Interviewer: The target is an anti-sigma factor antagonist from Actinomycetes.

Target sequence: MTDSDLHLDIVETRGPLAVAAVRGEMDLHTTADFYPRATALIDDHPHVILDLSGITFCDSSGLNTLLRLRRHADENGGRLTLAAPTDRVMHILRLTGIDTVFPLYADVTEARAAQPPRPS

Starting antibody Fv, each chain numbered sequentially: VH: EVQLVQSGAEVKKPGSSVKVSCKASGGDFDDFGVSWVRQAPGQGLEWMGGYDDEFDLINYAQKFQGRVTITADESTSTAYMELSSLRSEDTAVYYCARESLNESDLRVLSLFQFTYWGQGTLVTVSS VL: DIQMTQSPSSLSASVGDRVTITCRASQSDFSSLNWYQQKPGKAPKLLIYDTPQLLSGVPSRFSGSGSGTDFTLTISSLQPEDFATYYCQQGLLFLGTFGQGTKLEIK

Predicted starting complex, target first:
Amino acid sequence: MTDSDLHLDIVETRGPLAVAAVRGEMDLHTTADFYPRATALIDDHPHVILDLSGITFCDSSGLNTLLRLRRHADENGGRLTLAAPTDRVMHILRLTGIDTVFPLYADVTEARAAQPPRPS
Amino acid sequence: EVQLVQSGAEVKKPGSSVKVSCKASGGDFDDFGVSWVRQAPGQGLEWMGGYDDEFDLINYAQKFQGRVTITADESTSTAYMELSSLRSEDTAVYYCARESLNESDLRVLSLFQFTYWGQGTLVTVSS
Amino acid sequence: DIQMTQSPSSLSASVGDRVTITCRASQSDFSSLNWYQQKPGKAPKLLIYDTPQLLSGVPSRFSGSGSGTDFTLTISSLQPEDFATYYCQQGLLFLGTFGQGTKLEIK
């Protein structure tokens, strides 16, 4: 399950905001199926908080997918926010500098509190 | 086809600074940013740092952190690399390099597959 | 952080020979492994990206293989224009690391 699958579970929706938990490994084998599910969520809710606490592995394909989703959210007038990355995920985010291009919070509660007003 | 044209050779004294430019023209290419790579005489290639235009993100190799500054002027399609506090071991050819994606939006960040290179700029540091 | 070690540092070969150059990365699973050719006085040229992908226009005698930390560039039948220095490079989003190079000389 976790080795070959990447799961997106919607935890909460409130107008333009959604909170989703992501579980599994983000790599070349899993991101192709994940991306369209995540963009569908962003299409419905331009402001998304991704809870990364269930992500056990992320490589360059996973990082690229997060950046594609950031672009998609931006194009929809929204914002992609990352919450609760594991130590392993935080390591690659810092190594690449990608931790600086996302709103990034230690937990979902902080991420939710920091959501900006929806731009028109 | 993308062409990268760099500024001309420079002779500098130790302790001074140099700023090399790299102007992009022609062809279609995605905006994957620019990297600077140097090569000392008889030595290998050494990545110095890179800049990603979409995210305005910059990363420097640890060896050059604090001495290198990479900037870009989007209106002229020109990137710049400035290296300060020059030493004799900074004598090298400095290249700018860029990559492009053919037509897909599947990859938004550079994996530093450098398909385009400038002609190189020789910087000589001597007293 | 990531270190790339090429082997050998130089070698001599004849036209028609099969040549193998190896590259070892200190870490795996983050990036693409790329191969470049550089002739004296010229900028490097990309040959293979995200091993084993051959760049369009590069002769099919060039091939890349390997995964994880160990990679190989092979030239199946060496031609006069192949005498150059070859570099591996591990590209990790906004970070590039080159091997020290392998100089291929005509015997």

Designer: All structures and outcomes here are computer predictions, not measurements.

Interviewer: With H: and L: marking the antibody's heavy and light chains, and target residues unprefixed, what comes of H:isoleucine 58 to threonine plus H:arginine 107 to asparagine?

Designer: H:Ile58, in CDR-H2, has no lasting target contact, and H:Arg107, in CDR-H3, only grazes Asn64. Predicted affinity is essentially unchanged, so the starting design remains the incumbent. The new residues engage the target just as little.

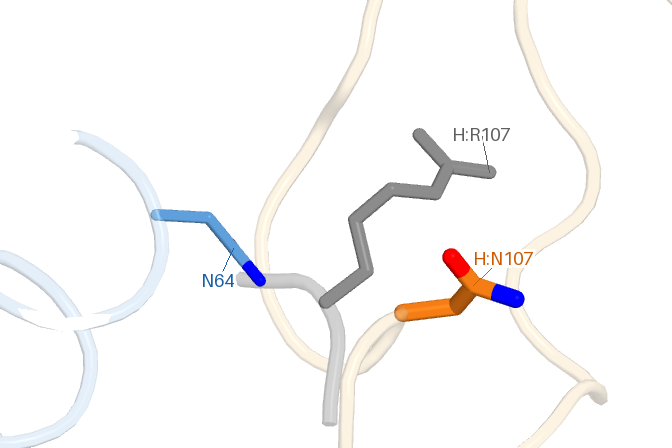
H:arginine 107 to asparagine near Asn64, with the old side chain gray, the new one orange and the target blue. In every panel, a dashed line is a polar contact in that particular model; the text follows the consensus of the predictions, so the two can differ.

Interviewer: What about H:asparagine 59 to valine with L:phenylalanine 94 to tryptophan?

Designer: H:Asn59 brushes Leu95 and Thr96, while L:Phe94, in CDR-L3, rests on Ile98. This variant is a better predicted binder and becomes the incumbent. H:Val59 packs against Thr96, and although L:Trp94 holds no steady contact, its neighbors gain some: L:Leu92 with Leu63, L:Leu93 with Ser60, and L:Leu95 with Thr96. Nonpolar packing may improve, but neither edit can be credited alone.

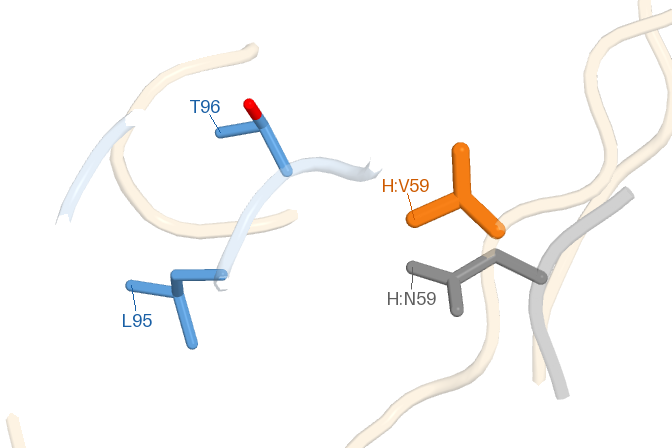
H:asparagine 59 to valine, with the target's Leu95 and Thr96.

Interviewer: And H:leucine 106 to proline with L:phenylalanine 30 to tyrosine?

Designer: The backbone of H:Leu106 hydrogen-bonds to Asn64, and L:Phe30, in CDR-L1, lies against Phe57. The pair is expected to reduce affinity sharply and is dropped. No reliable binding arrangement emerges. Proline restricts the backbone and lacks an amide hydrogen, while tyrosine adds a hydroxyl to accommodate; either could be responsible.

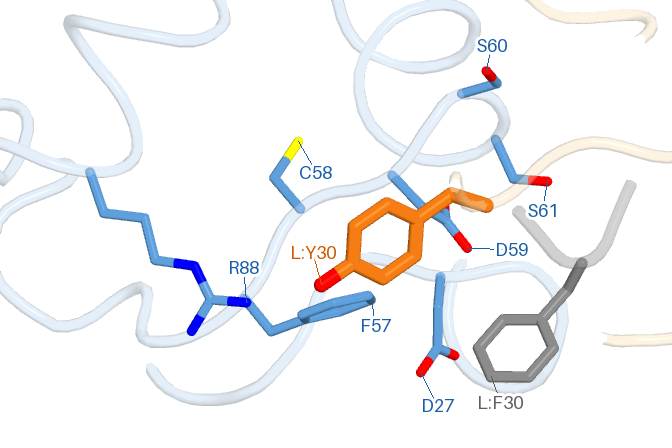
L:phenylalanine 30 to tyrosine, overlaid on the incumbent's pose near Phe57, Asp59 and Ser60.

Interviewer: How does L:tryptophan 94 to leucine fare?

Designer: L:Trp94 has no persistent contact with the target. Leucine makes a far poorer predicted binder, with no dependable placement, so tryptophan stays. The contacts don't explain this. Perhaps an aromatic ring, which phenylalanine also supplies, supports the loop's shape.

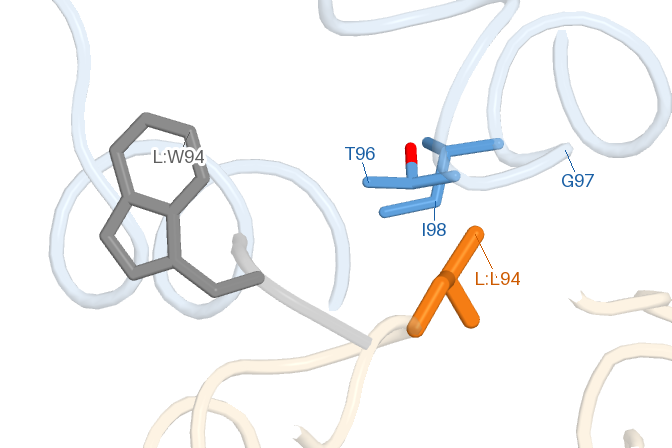
L:tryptophan 94 to leucine, overlaid on the incumbent's pose beside Thr96, Gly97 and Ile98.

Interviewer: Suppose H:arginine 107 to asparagine is made by itself?

Designer: The arginine still only skims Asn64. Here the edit is expected to enhance affinity, and it is kept. Asparagine also skims Asn64, but H:Asp105 trades its backbone hydrogen bond to Arg68 for packing and a salt bridge. L:Trp94 reaches the target's Leu95, while H:Val108 leaves Arg71. Removing a positive charge may help beside these arginines. The earlier neutral result involved a different background and an accompanying edit, so the benefit may depend on context.

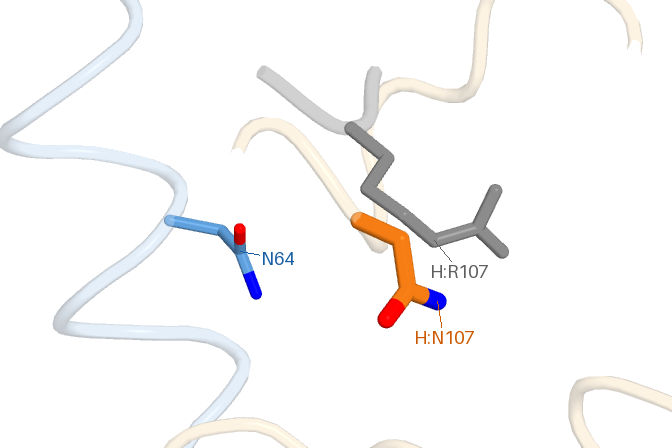
H:arginine 107 to asparagine, shown with Asn64.

Interviewer: What happens with L:aspartate 29 to asparagine?

Designer: L:Asp29 hydrogen-bonds to both the side chain and backbone of Ser60, close to the like-charged Asp59. Predicted affinity falls steeply, and aspartate is retained. The variant has no convincing pose. Neutralizing the charge should ease repulsion, but the carboxylate's strength as a hydrogen-bond acceptor probably matters more.

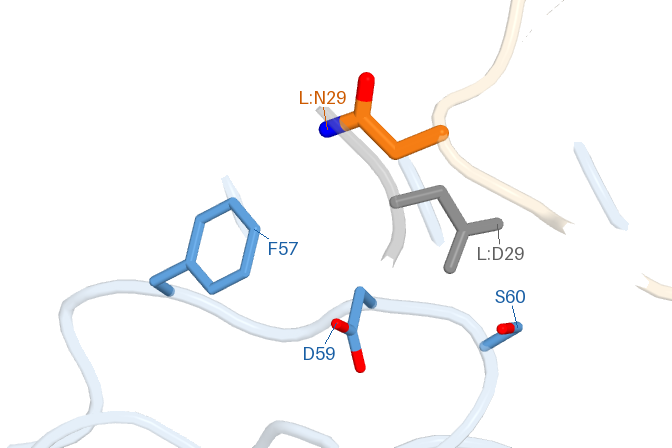
L:aspartate 29 to asparagine, near Phe57, Asp59 and Ser60.

Interviewer: Take L:leucine 93 to isoleucine together with L:leucine 95 to arginine.

Designer: L:Leu93 packs against Asp59, Ser60 and Ile92, and its backbone hydrogen-bonds to Ser60. L:Leu95 lightly touches the target's Leu95 and Thr96. The result is a much poorer predicted binder, so the incumbent stands. Its position on the target is uncertain. Branching nearer the backbone could disturb the loop, or the charge could suit this largely nonpolar patch badly; this variant cannot separate the two.

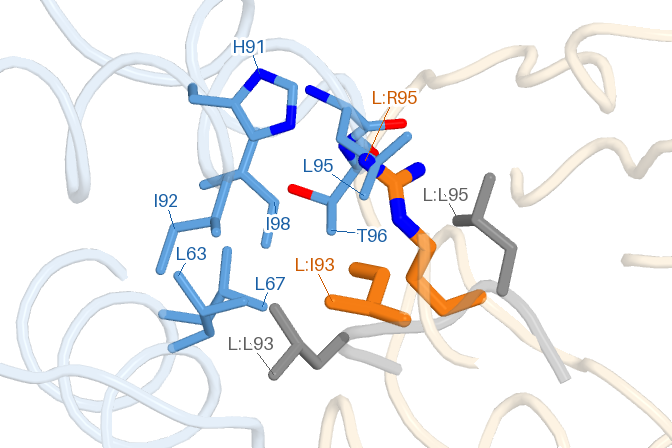
L:leucine 93 to isoleucine and L:leucine 95 to arginine, overlaid on the incumbent's pose near Ile92, Leu95 and Thr96.

Interviewer: And H:leucine 57 to valine?

Designer: H:Leu57 sits against Gly97 and Val101. The edit is expected to reduce affinity greatly and is set aside. No trustworthy complex is predicted. Valine is also hydrophobic, but may be too short to cover the surface beside a glycine.

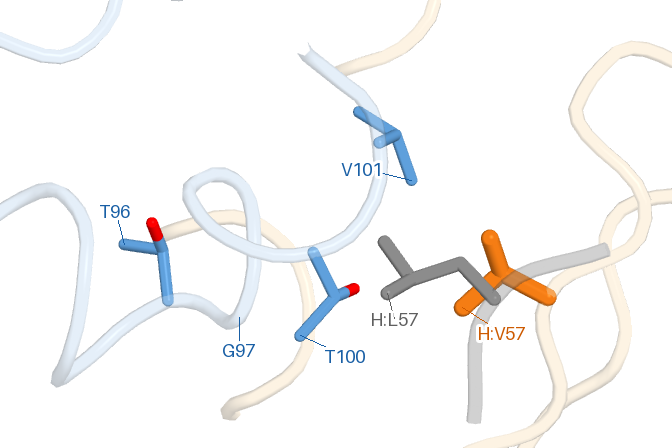
H:leucine 57 to valine, facing Gly97 and Val101.

Interviewer: What does H:serine 110 to lysine do?

Designer: H:Ser110, in CDR-H3, makes no regular target contact. Lysine gives a better predicted binder, the new incumbent. It makes no regular contact either, but H:Glu103 gains a salt bridge with Arg71. The effect looks indirect, perhaps through a shift in the loop.

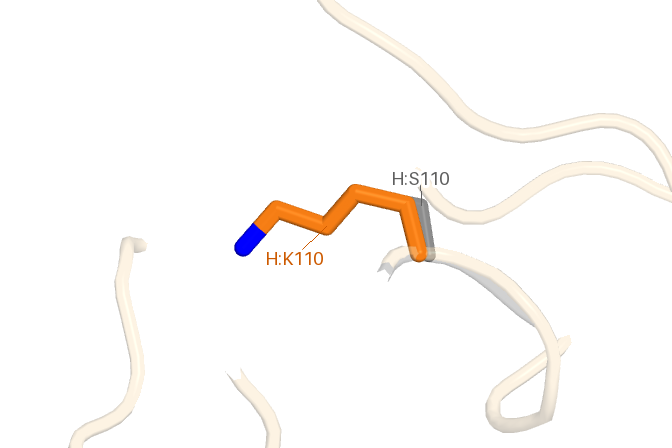
H:serine 110 to lysine, with no target residue close enough to draw.

Interviewer: How about L:leucine 92 to tyrosine with L:leucine 93 to valine?

Designer: L:Leu92 nestles against Leu63, Thr96 and Ile98, while L:Leu93 still meets Asp59, Ser60 and Ile92. Together the edits are expected to reduce affinity, so both leucines stay. L:Tyr92 packs on Ser60, Leu63 and Asn64 and hydrogen-bonds to Asn64, but abandons Thr96 and Ile98. L:Val93 keeps leucine's contacts and adds Leu63. Elsewhere, H:Asp105 gains a backbone hydrogen bond to Asn64, and L:Asp29 loses a hydrogen bond to Ser60. The new contacts apparently fail to repay the lost ones.

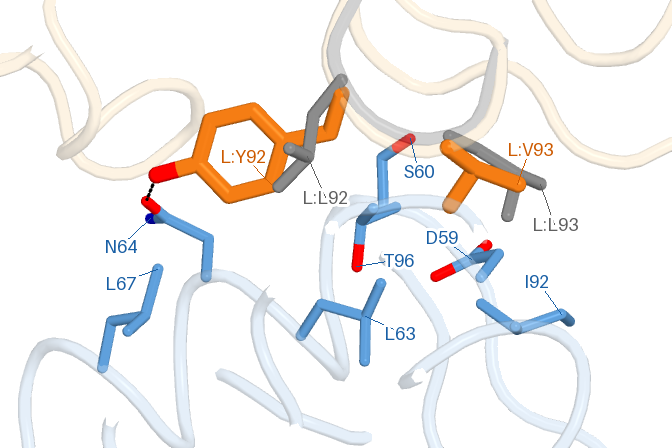
L:leucine 92 to tyrosine and L:leucine 93 to valine, among Ser60, Leu63, Asn64, Ile92 and Thr96.

Interviewer: And H:leucine 109 to methionine alongside L:leucine 95 to arginine?

Designer: H:Leu109 leans on Leu67, and L:Leu95 now packs against Thr96. This is a far poorer predicted binder and goes no further. With no credible pose and both edits present, methionine's own effect is unknown.

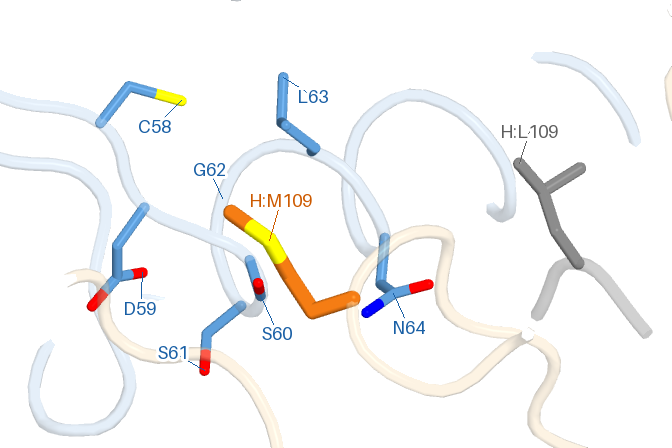
H:leucine 109 to methionine, overlaid on the incumbent's pose near Ser60, Leu63 and Asn64.

Interviewer: What of H:leucine 57 to valine on the present incumbent?

Designer: The leucine still covers Gly97 and Val101. Again predicted affinity drops heavily, and leucine stays. The complex is unresolved in both backgrounds, strengthening the inference that reach matters here.

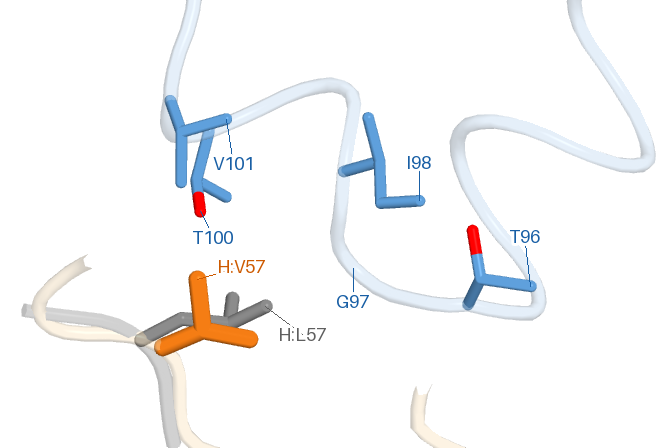
H:leucine 57 to valine, overlaid on the incumbent's pose by Gly97, Thr100 and Val101.

Interviewer: Consider H:valine 59 to asparagine with L:leucine 95 to arginine.

Designer: Both existing residues press against Thr96. A large loss of affinity is expected, leaving the incumbent in place. The variant finds no clear binding position. Asparagine was tolerated in the starting design, so suspicion falls more on arginine.

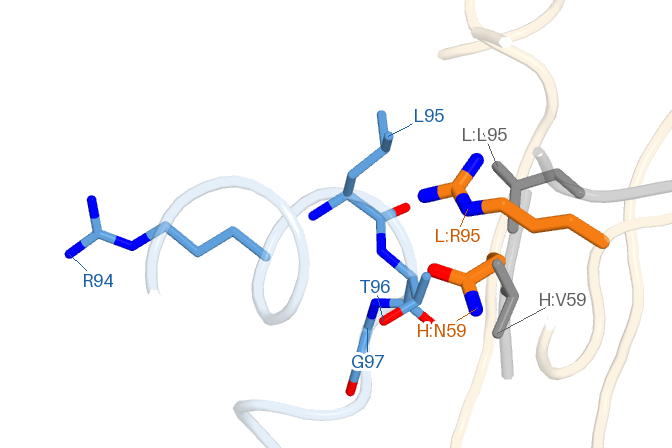
H:valine 59 to asparagine and L:leucine 95 to arginine, overlaid on the incumbent's pose around the target's Leu95 and Thr96.

Interviewer: And L:leucine 95 to arginine alone?

Designer: L:Leu95 packs against Thr96, as before. The variant is a much poorer predicted binder and is discarded. It too lacks a reliable pose, probably because a long, charged side chain fits this patch badly. Arginine could therefore account for the losses in all three pairings, leaving its partner edits unjudged.

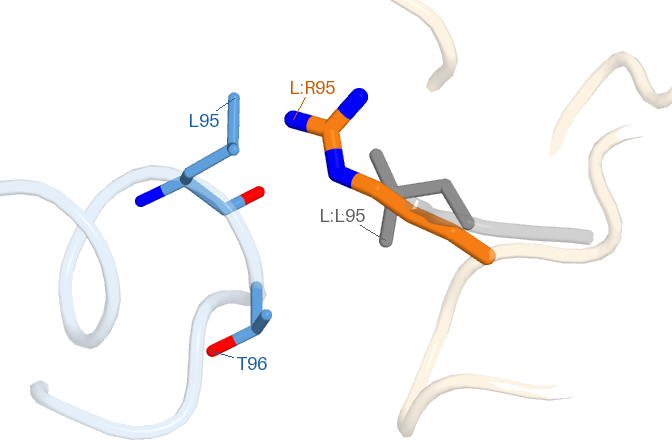
L:leucine 95 to arginine, overlaid on the incumbent's pose next to the target's Leu95 and Thr96.

Interviewer: Which design comes out best overall?

Designer: The one combining H:asparagine 59 to valine, L:phenylalanine 94 to tryptophan, H:arginine 107 to asparagine and H:serine 110 to lysine. It is a far better predicted binder than the start, though its modelled interface is only moderately certain.

Its sequence: VH: EVQLVQSGAEVKKPGSSVKVSCKASGGDFDDFGVSWVRQAPGQGLEWMGGYDDEFDLIVYAQKFQGRVTITADESTSTAYMELSSLRSEDTAVYYCARESLNESDLNVLKLFQFTYWGQGTLVTVSS VL: DIQMTQSPSSLSASVGDRVTITCRASQSDFSSLNWYQQKPGKAPKLLIYDTPQLLSGVPSRFSGSGSGTDFTLTISSLQPEDFATYYCQQGLLWLGTFGQGTKLEIK

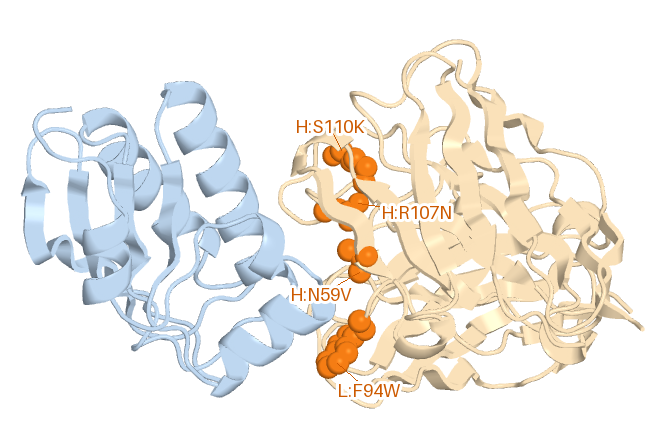
The final complex, with the target pale blue, the binder pale orange and the changed side chains as orange spheres.

Interviewer: What does this target want from a binder?

Designer: The predictions favor nonpolar side chains over Leu63, Leu67, Ile92 and the stretch from Leu95 to Val101. These come from H:Phe55, H:Leu57, H:Val59, H:Val108, H:Leu109 and the leucines at L:92, L:93 and L:95, with an aromatic ring at L:94.

They also favor acidic partners for the helical arginines: H:Asp105 for Arg68, and H:Glu54 and H:Glu103 for Arg71. Asn64 takes backbone hydrogen bonds from H:Leu106 and H:Val108, and Ser60 pairs with L:Asp29 and the L:Leu93 backbone. Asparagine at H:107 and lysine at H:110 seem to help indirectly.

The edits to avoid, as modelled, are shortening H:Leu57, neutralizing L:Asp29, leucine at L:94 and arginine at L:95. Proline at H:106 with tyrosine at L:30, and tyrosine at L:92 with valine at L:93, are disfavored as pairs.